# Reading a nanobody's interface with nitrogen regulatory protein P-II

An aspartate sits in a helix just beyond a strand of the bacterial nitrogen regulatory protein P-II, placing a negative charge among nonpolar prolines and a cysteine. The site around it includes a second helix, the adjoining loop and the protein's N-terminus. The binder is a 120-residue nanobody.

Target sequence: MAEMQMVLIVCDAGVTARVTEIINEAGAPGYTVLHDATGKGESGPRENTPIWPGLNSVILCAVPADCVPNIREGLDALRKQRSARHLPLKMFVWALEEAH

Starting nanobody: QVQLQESGGGLVQAGGSLRLSCAASGSISDAKLMGWYRQAPGKQRELLASISNRGRLYYADSVKDRFTISRDNAKNTVYLQINSLKPEDTAVYYCNSIYAVSFVSADSYWGQGTQVTVSS

Modelled complex:
């Protein structure tokens, strides 16, 4: 039985498809996307309004711990692209107990 | 249960090459990800390369341009070609496979490892 970890990614809505492809190709068995997330960061609010443009996606996936390096490297590569350098893209990881 | 068996390691002089093989007892076409790792004594296991079931490749910066991962689904075997070897590449090399069980769980299998020793 693999040691499972939860990966939570908060990213700009515009890169959601790129992020879900990265985690799937890194061995994630599945994922859940919460679209149209609002929030606030260093650049101010993101509320998809004329004053506070932009929205986030929140992506959750339970993955084997062995997949985490592959996900991290894929997101690092995305983060280095000029079109994504200043967009929100954060990854959080924590251990899961197997709940059955 | 999938069993993985690495082979192809050995003693090689710096600058040399080896081809590592990982034979699987089950279908690797069903694995979401196959990977190669290494671990030197006293160090953490390090991801080197991986190949997804759709053929996406990853390489760690430390081995980029020197190592090549490939697979042969018909033979249920994954390969790691390791070129321009340096003494720093001395380690036990492990194969790993990931199989999805549900959208929230997976199985991870490891081989026993094959020793690569690079002499200067």
């Amino acid at each position: 039985m693999a040691e499972m970890q939860m990966v939570l990614i908060v990213c700009d809505a515009g890169v959601t498809a790129r992020v879900t492809e990265i985690i799937n190709e890194a061995g994630a068995p599945g994922y859940t996307v919460l679209h149209d997330a609002t929030g606030k960061g260093e650049s101010g609010p993101r509320e998809n309004t004329p004053i506070w443009p932009g929205l986030n996606s929140v992506i959750l996936c339970a993955v084997p711990a062995d997949c985490v390096p592959n996900i991290r490297e894929g997101l690092d590569a995305l983060r280095k692209q000029r079109s994504a350098r200043h967009l929100p893209l954060k990854m959080f990881v924590w251990a899961l107990e197997e709940a059955h | 249960q999938v069993q993985l068996q690495e082979s192809g390691g050995g003693l090689v002089q710096a600058g040399g090459s080896l081809r590592l093989s990982c034979a699987a007892s089950g279908s690797i076409s069903d694995a979401k990800l196959m990977g190669w790792y290494r671990q030197a004594p006293g160090k953490q296991r390090e991801l080197l390369a991986s190949i997804s079931n759709r053929g996406r490749l990853y390489y760690a910066d430390s081995v980029k341009d020197r190592f090549t991962i490939s697979r042969d689904n018909a033979k249920n075997t994954v390969y790691l070609q390791i070129n321009s070897l340096k003494p720093e590449d001395t380690a036990v090399y492990y194969c790993n496979s990931i199989y999805a069980v549900s959208f929230v769980s997976a199985d991870s299998y490891w081989g026993q490892g094959t020793q690569v020793t690079v002499s200067s």

All structures and outcomes here are computed rather than measured, so real binding may differ. Residues are numbered sequentially along each chain, without an antibody numbering scheme.

## CDR3, from the aspartate to the target's loop

For binding to the target, S108K is predicted to be beneficial. In the starting design, Ser108 of CDR3 hydrogen-bonds to that aspartate, the target's Asp66. Lysine forms a salt bridge with it and also lies against the target's Ala2. Elsewhere, binder Leu33 gains contact with target Asp66 and Cys67, binder Lys32 loses its hydrogen bonds to target Asn24 and Ala28, and binder Ser52 shifts its hydrogen bond to the backbone of target Glu25. Pairing opposite charges plausibly drives the gain, and this design becomes the current lead.

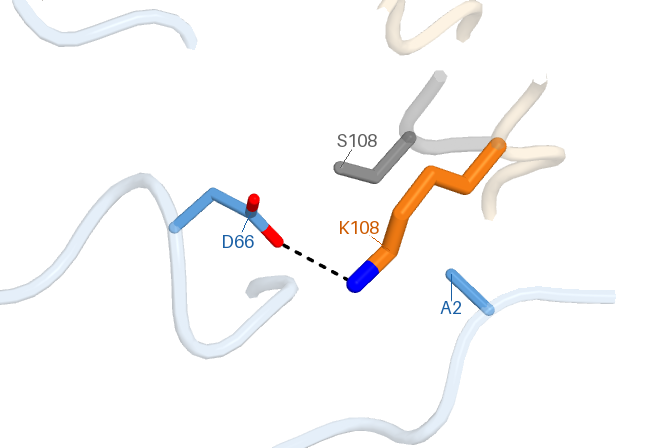
S108K beside target Ala2 and Asp66, with the old side chain in gray, the new one in orange and target residues in blue. These views use one predicted model apiece and draw its polar contacts as dashes; the text counts only contacts that most of the models share.

If F103R were made, binding would probably be improved. Phe103 in CDR3 makes a backbone-to-backbone hydrogen bond with the target's Gly30. Arginine keeps that bond and also rests against the glycine. Its flexible, polar side chain may suit this stretch of loop better than a rigid ring. The replacement is carried forward.

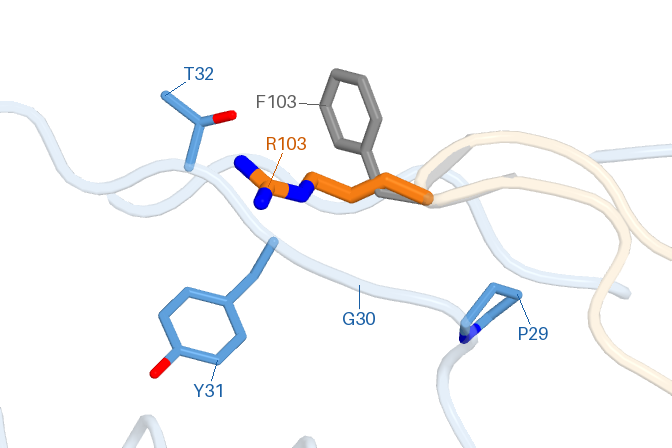
F103R with target Pro29, Gly30, Tyr31 and Thr32.

Next door, S102F seems to hurt predicted binding badly. Ser102 only grazes the target's Pro29, yet with phenylalanine there the nanobody can no longer be placed reliably on the target. So faint a contact cannot explain the loss; perhaps the CDR3 loop cannot accommodate a bulky ring in its bound shape. The current lead keeps serine.

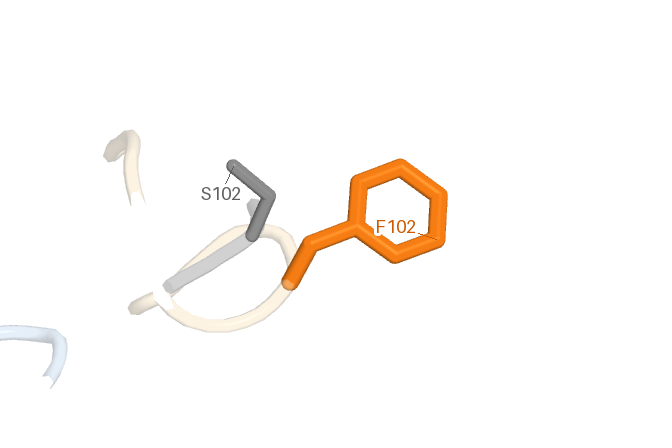
S102F, with no target residue near enough to be drawn.

## CDR1 and CDR2 around Glu25 and Pro29

Against the current lead, the combination of K32I, R54K, L57K and D107N is predicted to make a better binder. In CDR1, Lys32 touches the target's Gly27, whereas isoleucine also reaches Pro29 and Pro64, whose nonpolar rings suit a branched hydrocarbon. In CDR2, Lys54 retains the arginine's contact with target Glu25 but loses Asn24. Binder positions 57 and 107 remain peripheral, near target Glu73 and the N-terminus respectively.

The surroundings adjust too. Binder Arg56 takes over from Ser50 in hydrogen-bonding to target Asn70, and binder Ser52 settles against target Ala26. Binder Arg103 loses its backbone bond to target Gly30, and binder Ala106 leaves target Pro64. The isoleucine is a tempting explanation, but no design isolates it. All four replacements enter the current lead together.

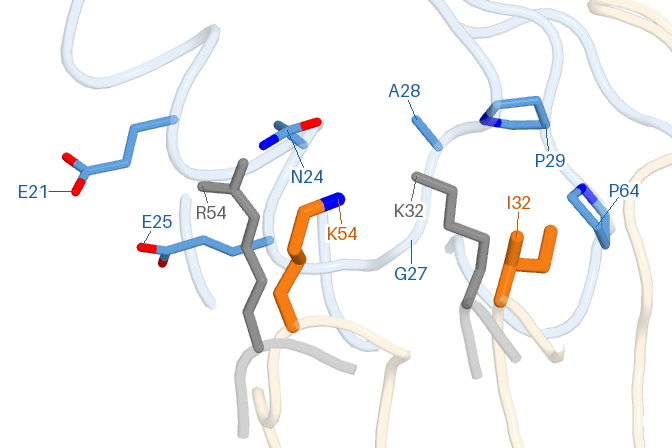
K32I and R54K with target Glu21, Asn24, Glu25, Gly27, Ala28, Pro29 and Pro64.

## Along the CDR3 and CDR2 edges

My read on V101I is that predicted affinity shows no real difference. Val101 in CDR3 has no consistent target contact, while the longer isoleucine reaches the target's Met1. Binder Lys54 also gains a hydrogen bond to target Asn24. Chain ends are often mobile, which may be why touching one earns so little. Valine stays.

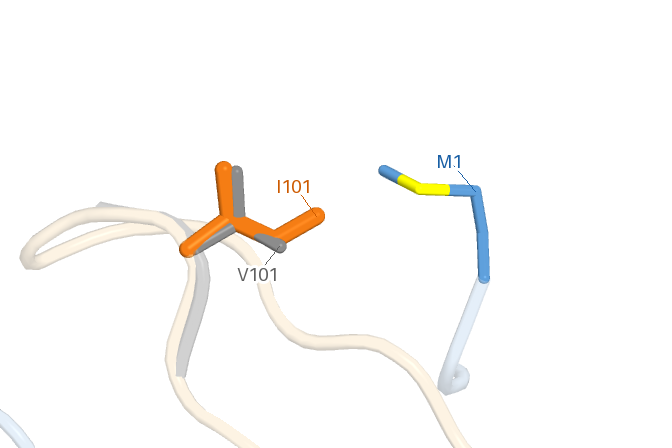
V101I with target Met1.

With Y58F, modelled binding persists essentially unchanged relative to the current lead. Either ring at this CDR2 position lies against the target's Pro69, Asn70 and Glu73. Because phenylalanine is tyrosine without its hydroxyl, the comparison suggests that the hydroxyl contributes little. The current lead retains tyrosine.

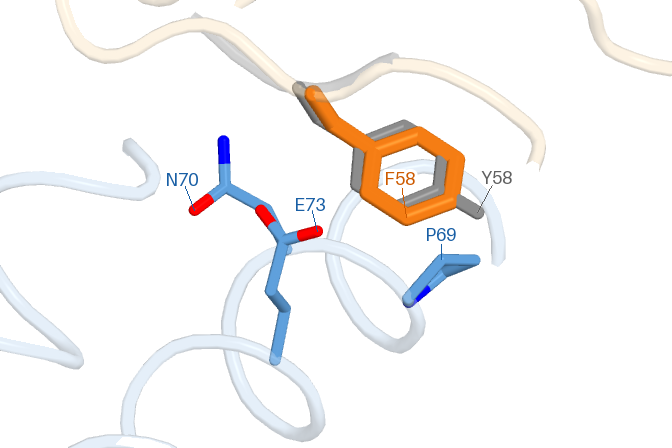
Y58F with target Pro69, Asn70 and Glu73.

Together, S50L, Y58D, S102R and R103K are predicted to be very harmful to binding. In the current lead, binder Ser50 and Ser102 skim target Asn70 and Pro29 respectively, and binder Tyr58 covers the helix around Asn70. Binder Arg103 now hydrogen-bonds to target Thr32 and the backbone of Tyr31. The new design yields no trustworthy complex to compare. Aspartate at 58 would remove a ring and bring negative charge near target Glu73, and arginine adds bulk at 102, but the blame cannot be divided. None of these replacements is kept.

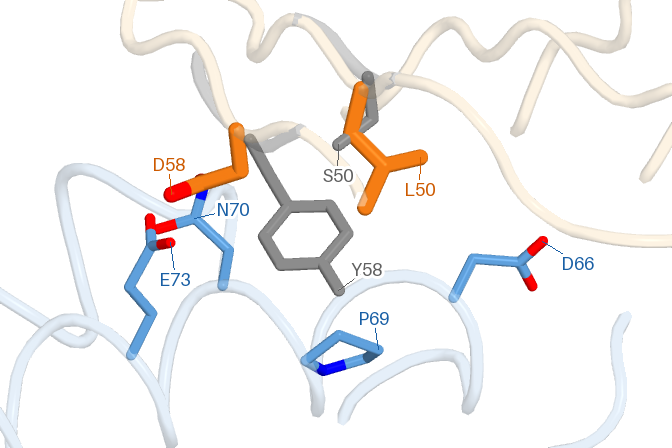
Y58D and S50L laid onto the earlier design's pose, with target Asp66, Pro69, Asn70 and Glu73.

S102G seems not to matter for predicted binding. Glycine, like serine, only brushes the target's Pro29. Removing the side chain is tolerated, whereas the designs with phenylalanine or arginine here fare much worse, so small size is probably the requirement. The current lead is unchanged.

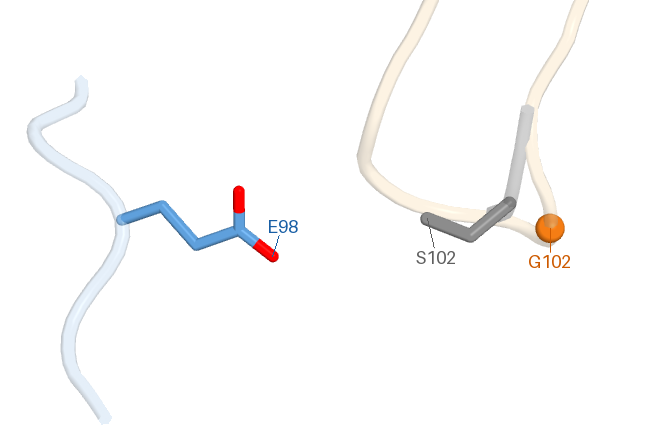
S102G with target Glu98.

Against the current lead, R56H is predicted to leave binding about the same. Arg56 in CDR2 lies against the target's Glu25 and Asn70, making a salt bridge to the first and a hydrogen bond to the second. Histidine keeps only the packing against Glu25, while binder Ser50 regains its bond to Asn70. That exchange may compensate, and surface salt bridges often add little because water competes for both charges. Arginine is retained.

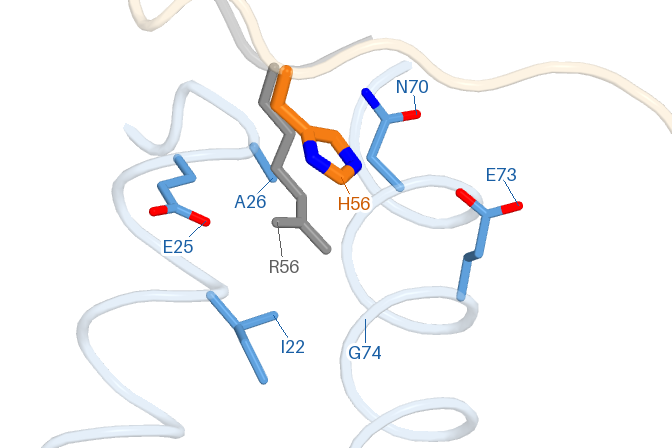
R56H with target Ile22, Glu25, Ala26, Asn70, Glu73 and Gly74.

## CDR3 against Pro64, Asp66 and the N-terminus

My read on K108F is a large loss in predicted affinity. Binder Lys108 touches the target's Ala2 and pairs with Asp66; with phenylalanine, no dependable binding arrangement emerges. Serine offers the aspartate a hydrogen bond, lysine offers an opposite charge, and phenylalanine offers neither. The series suggests that this carboxylate needs a polar partner, preferably a positive one. Lysine stays.

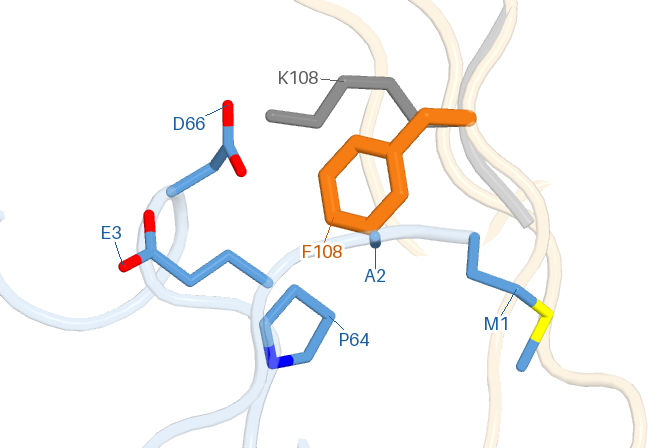
K108F laid onto the earlier design's pose, with target Met1, Ala2, Glu3, Pro64 and Asp66.

With I98L, computed binding deteriorates sharply relative to the current lead. Ile98 in CDR3 sits against the target's Pro64 and Asp66. The leucine design docks differently, with residue 98 meeting target Glu21, Ile22 and Glu25 instead. These side chains are isomers, so shape is the likely issue: isoleucine branches closer to the backbone, which may matter for the fit. The replacement is dropped.

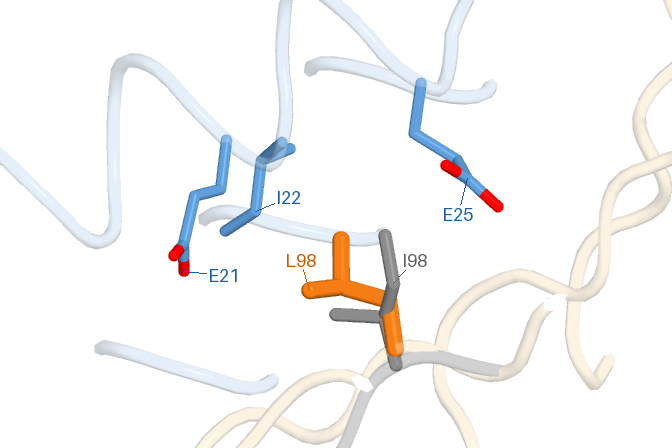
I98L with the old binder laid onto the new pose, showing target Glu21, Ile22 and Glu25.

For binding to the target, S105T is expected to be inconsequential. Ser105 in CDR3 lies just within reach of the target's Met1 and Met4. Threonine, with its extra methyl group, makes firmer contact with Met1, while binder Ile32 loses touch with target Pro29. Once again, added contact with the terminal methionine brings no clear benefit, and serine remains.

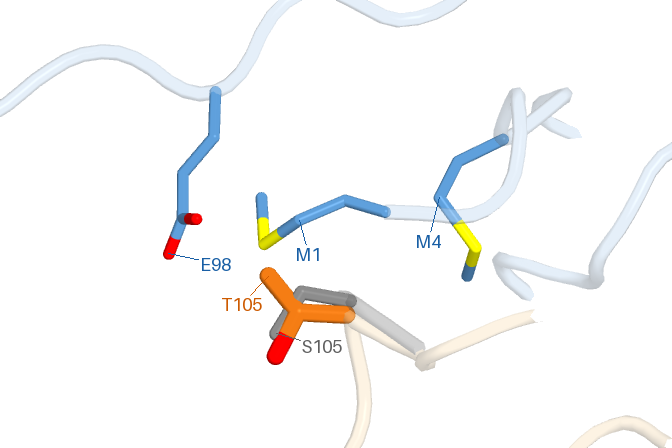
S105T with target Met1, Met4 and Glu98.

## The patch around Pro64, Cys67 and Pro69

If I32H, Y58R, I98Y and A106I were made together, binding would probably be severely compromised, according to the prediction. In the current lead, binder Ile32 and Ile98 both touch target Pro64, binder Tyr58 lies over target Pro69, and binder Ala106 bonds through its backbone to target Ala2. The new design has no credible placement. Changing size or polarity at so many contact points could spoil the fit, though no single cause can be identified. The whole set is discarded.

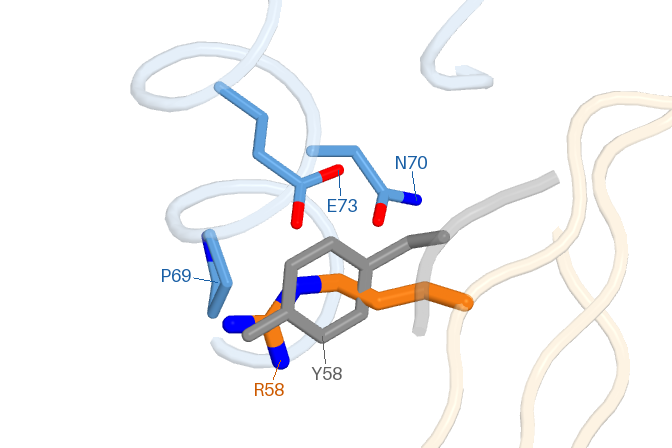
Y58R with target Pro69, Asn70 and Glu73.

On its own, A106H seems to hurt modelled binding. Histidine at this CDR3 position presses against the target's Met4 and Pro64, but the alanine's backbone hydrogen bond to target Ala2 disappears, as does the contact between binder Val104 and target Ala62. A larger side chain may push the loop out of its close fit. The current lead keeps alanine.

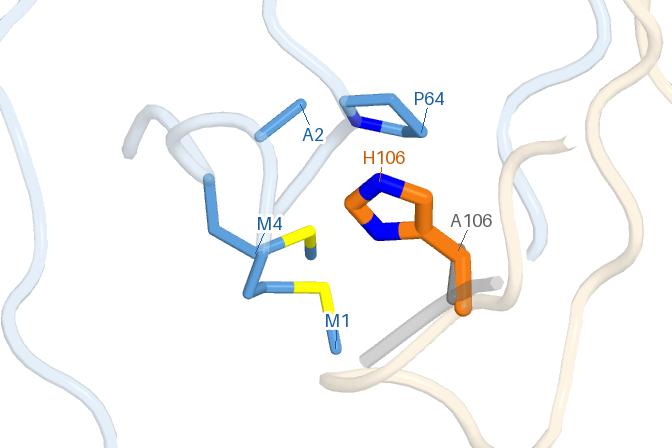
A106H with target Met1, Ala2, Met4 and Pro64.

Against the current lead, L33F is predicted to make a far poorer binder. Leu33 in CDR1 nestles against the target's Asp66 and Cys67. With phenylalanine the nanobody adopts another orientation, and the ring meets target Glu25, Ala26 and Asn70. Both residues are hydrophobic, so the ring is probably too large or too flat for the original space. Leucine stays.

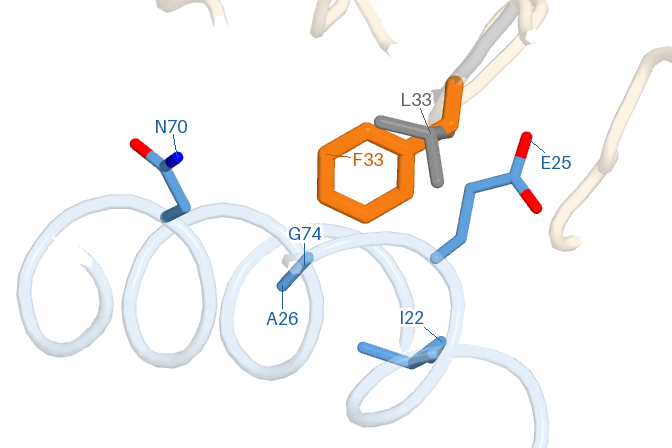
L33F with the old binder laid onto the new pose, showing target Ile22, Glu25, Ala26, Asn70 and Gly74.

My read on L33D is a steep fall in expected affinity. Where leucine fits against the target's Asp66 and Cys67, aspartate leaves the nanobody without a convincing position. It would remove nonpolar packing and put one carboxylate near another. Together with L33F, this suggests that position 33 is sensitive to both shape and chemistry. The replacement is not adopted.

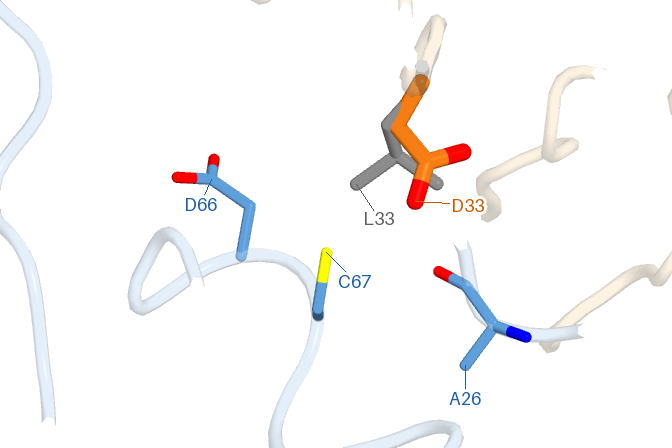
L33D laid onto the earlier design's pose, with target Ala26, Asp66 and Cys67.

## The whole interface

The best design overall carries K32I, R54K, L57K, F103R, D107N and S108K. It is predicted to bind far better than the starting nanobody, with moderate confidence in the modelled interface.

Final sequence: QVQLQESGGGLVQAGGSLRLSCAASGSISDAILMGWYRQAPGKQRELLASISNKGRKYYADSVKDRFTISRDNAKNTVYLQINSLKPEDTAVYYCNSIYAVSRVSANKYWGQGTQVTVSS

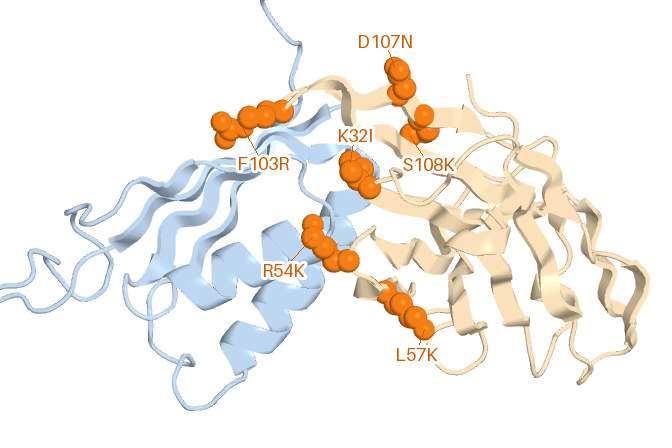
The whole final complex, with the target in pale blue, the binder in pale orange and side chains that differ from the start as orange spheres.

The predictions favor a binder that surrounds the target's Asp66 with polar partners: a positive side chain at 108, accompanied by hydrogen bonds from binder Tyr37 and Asn96. Beside these, they favor closely fitted aliphatic residues, specifically leucine at 33 and isoleucine at 98, against the target stretch from Pro64 to Cys67. Binder Ile32 extends this packing to target Pro29, although its individual benefit is untested.

Farther out, they favor arginine over phenylalanine at binder position 103, beside the target's loop, and small residues at 102 and 106. Either tyrosine or phenylalanine serves at 58, and positions 56, 101 and 105 tolerate the alternatives tried. The changes they warn against are bulk at 102 or 106, a ring or negative charge at 33, altered branching at 98, and a nonpolar ring at 108 facing the target's aspartate.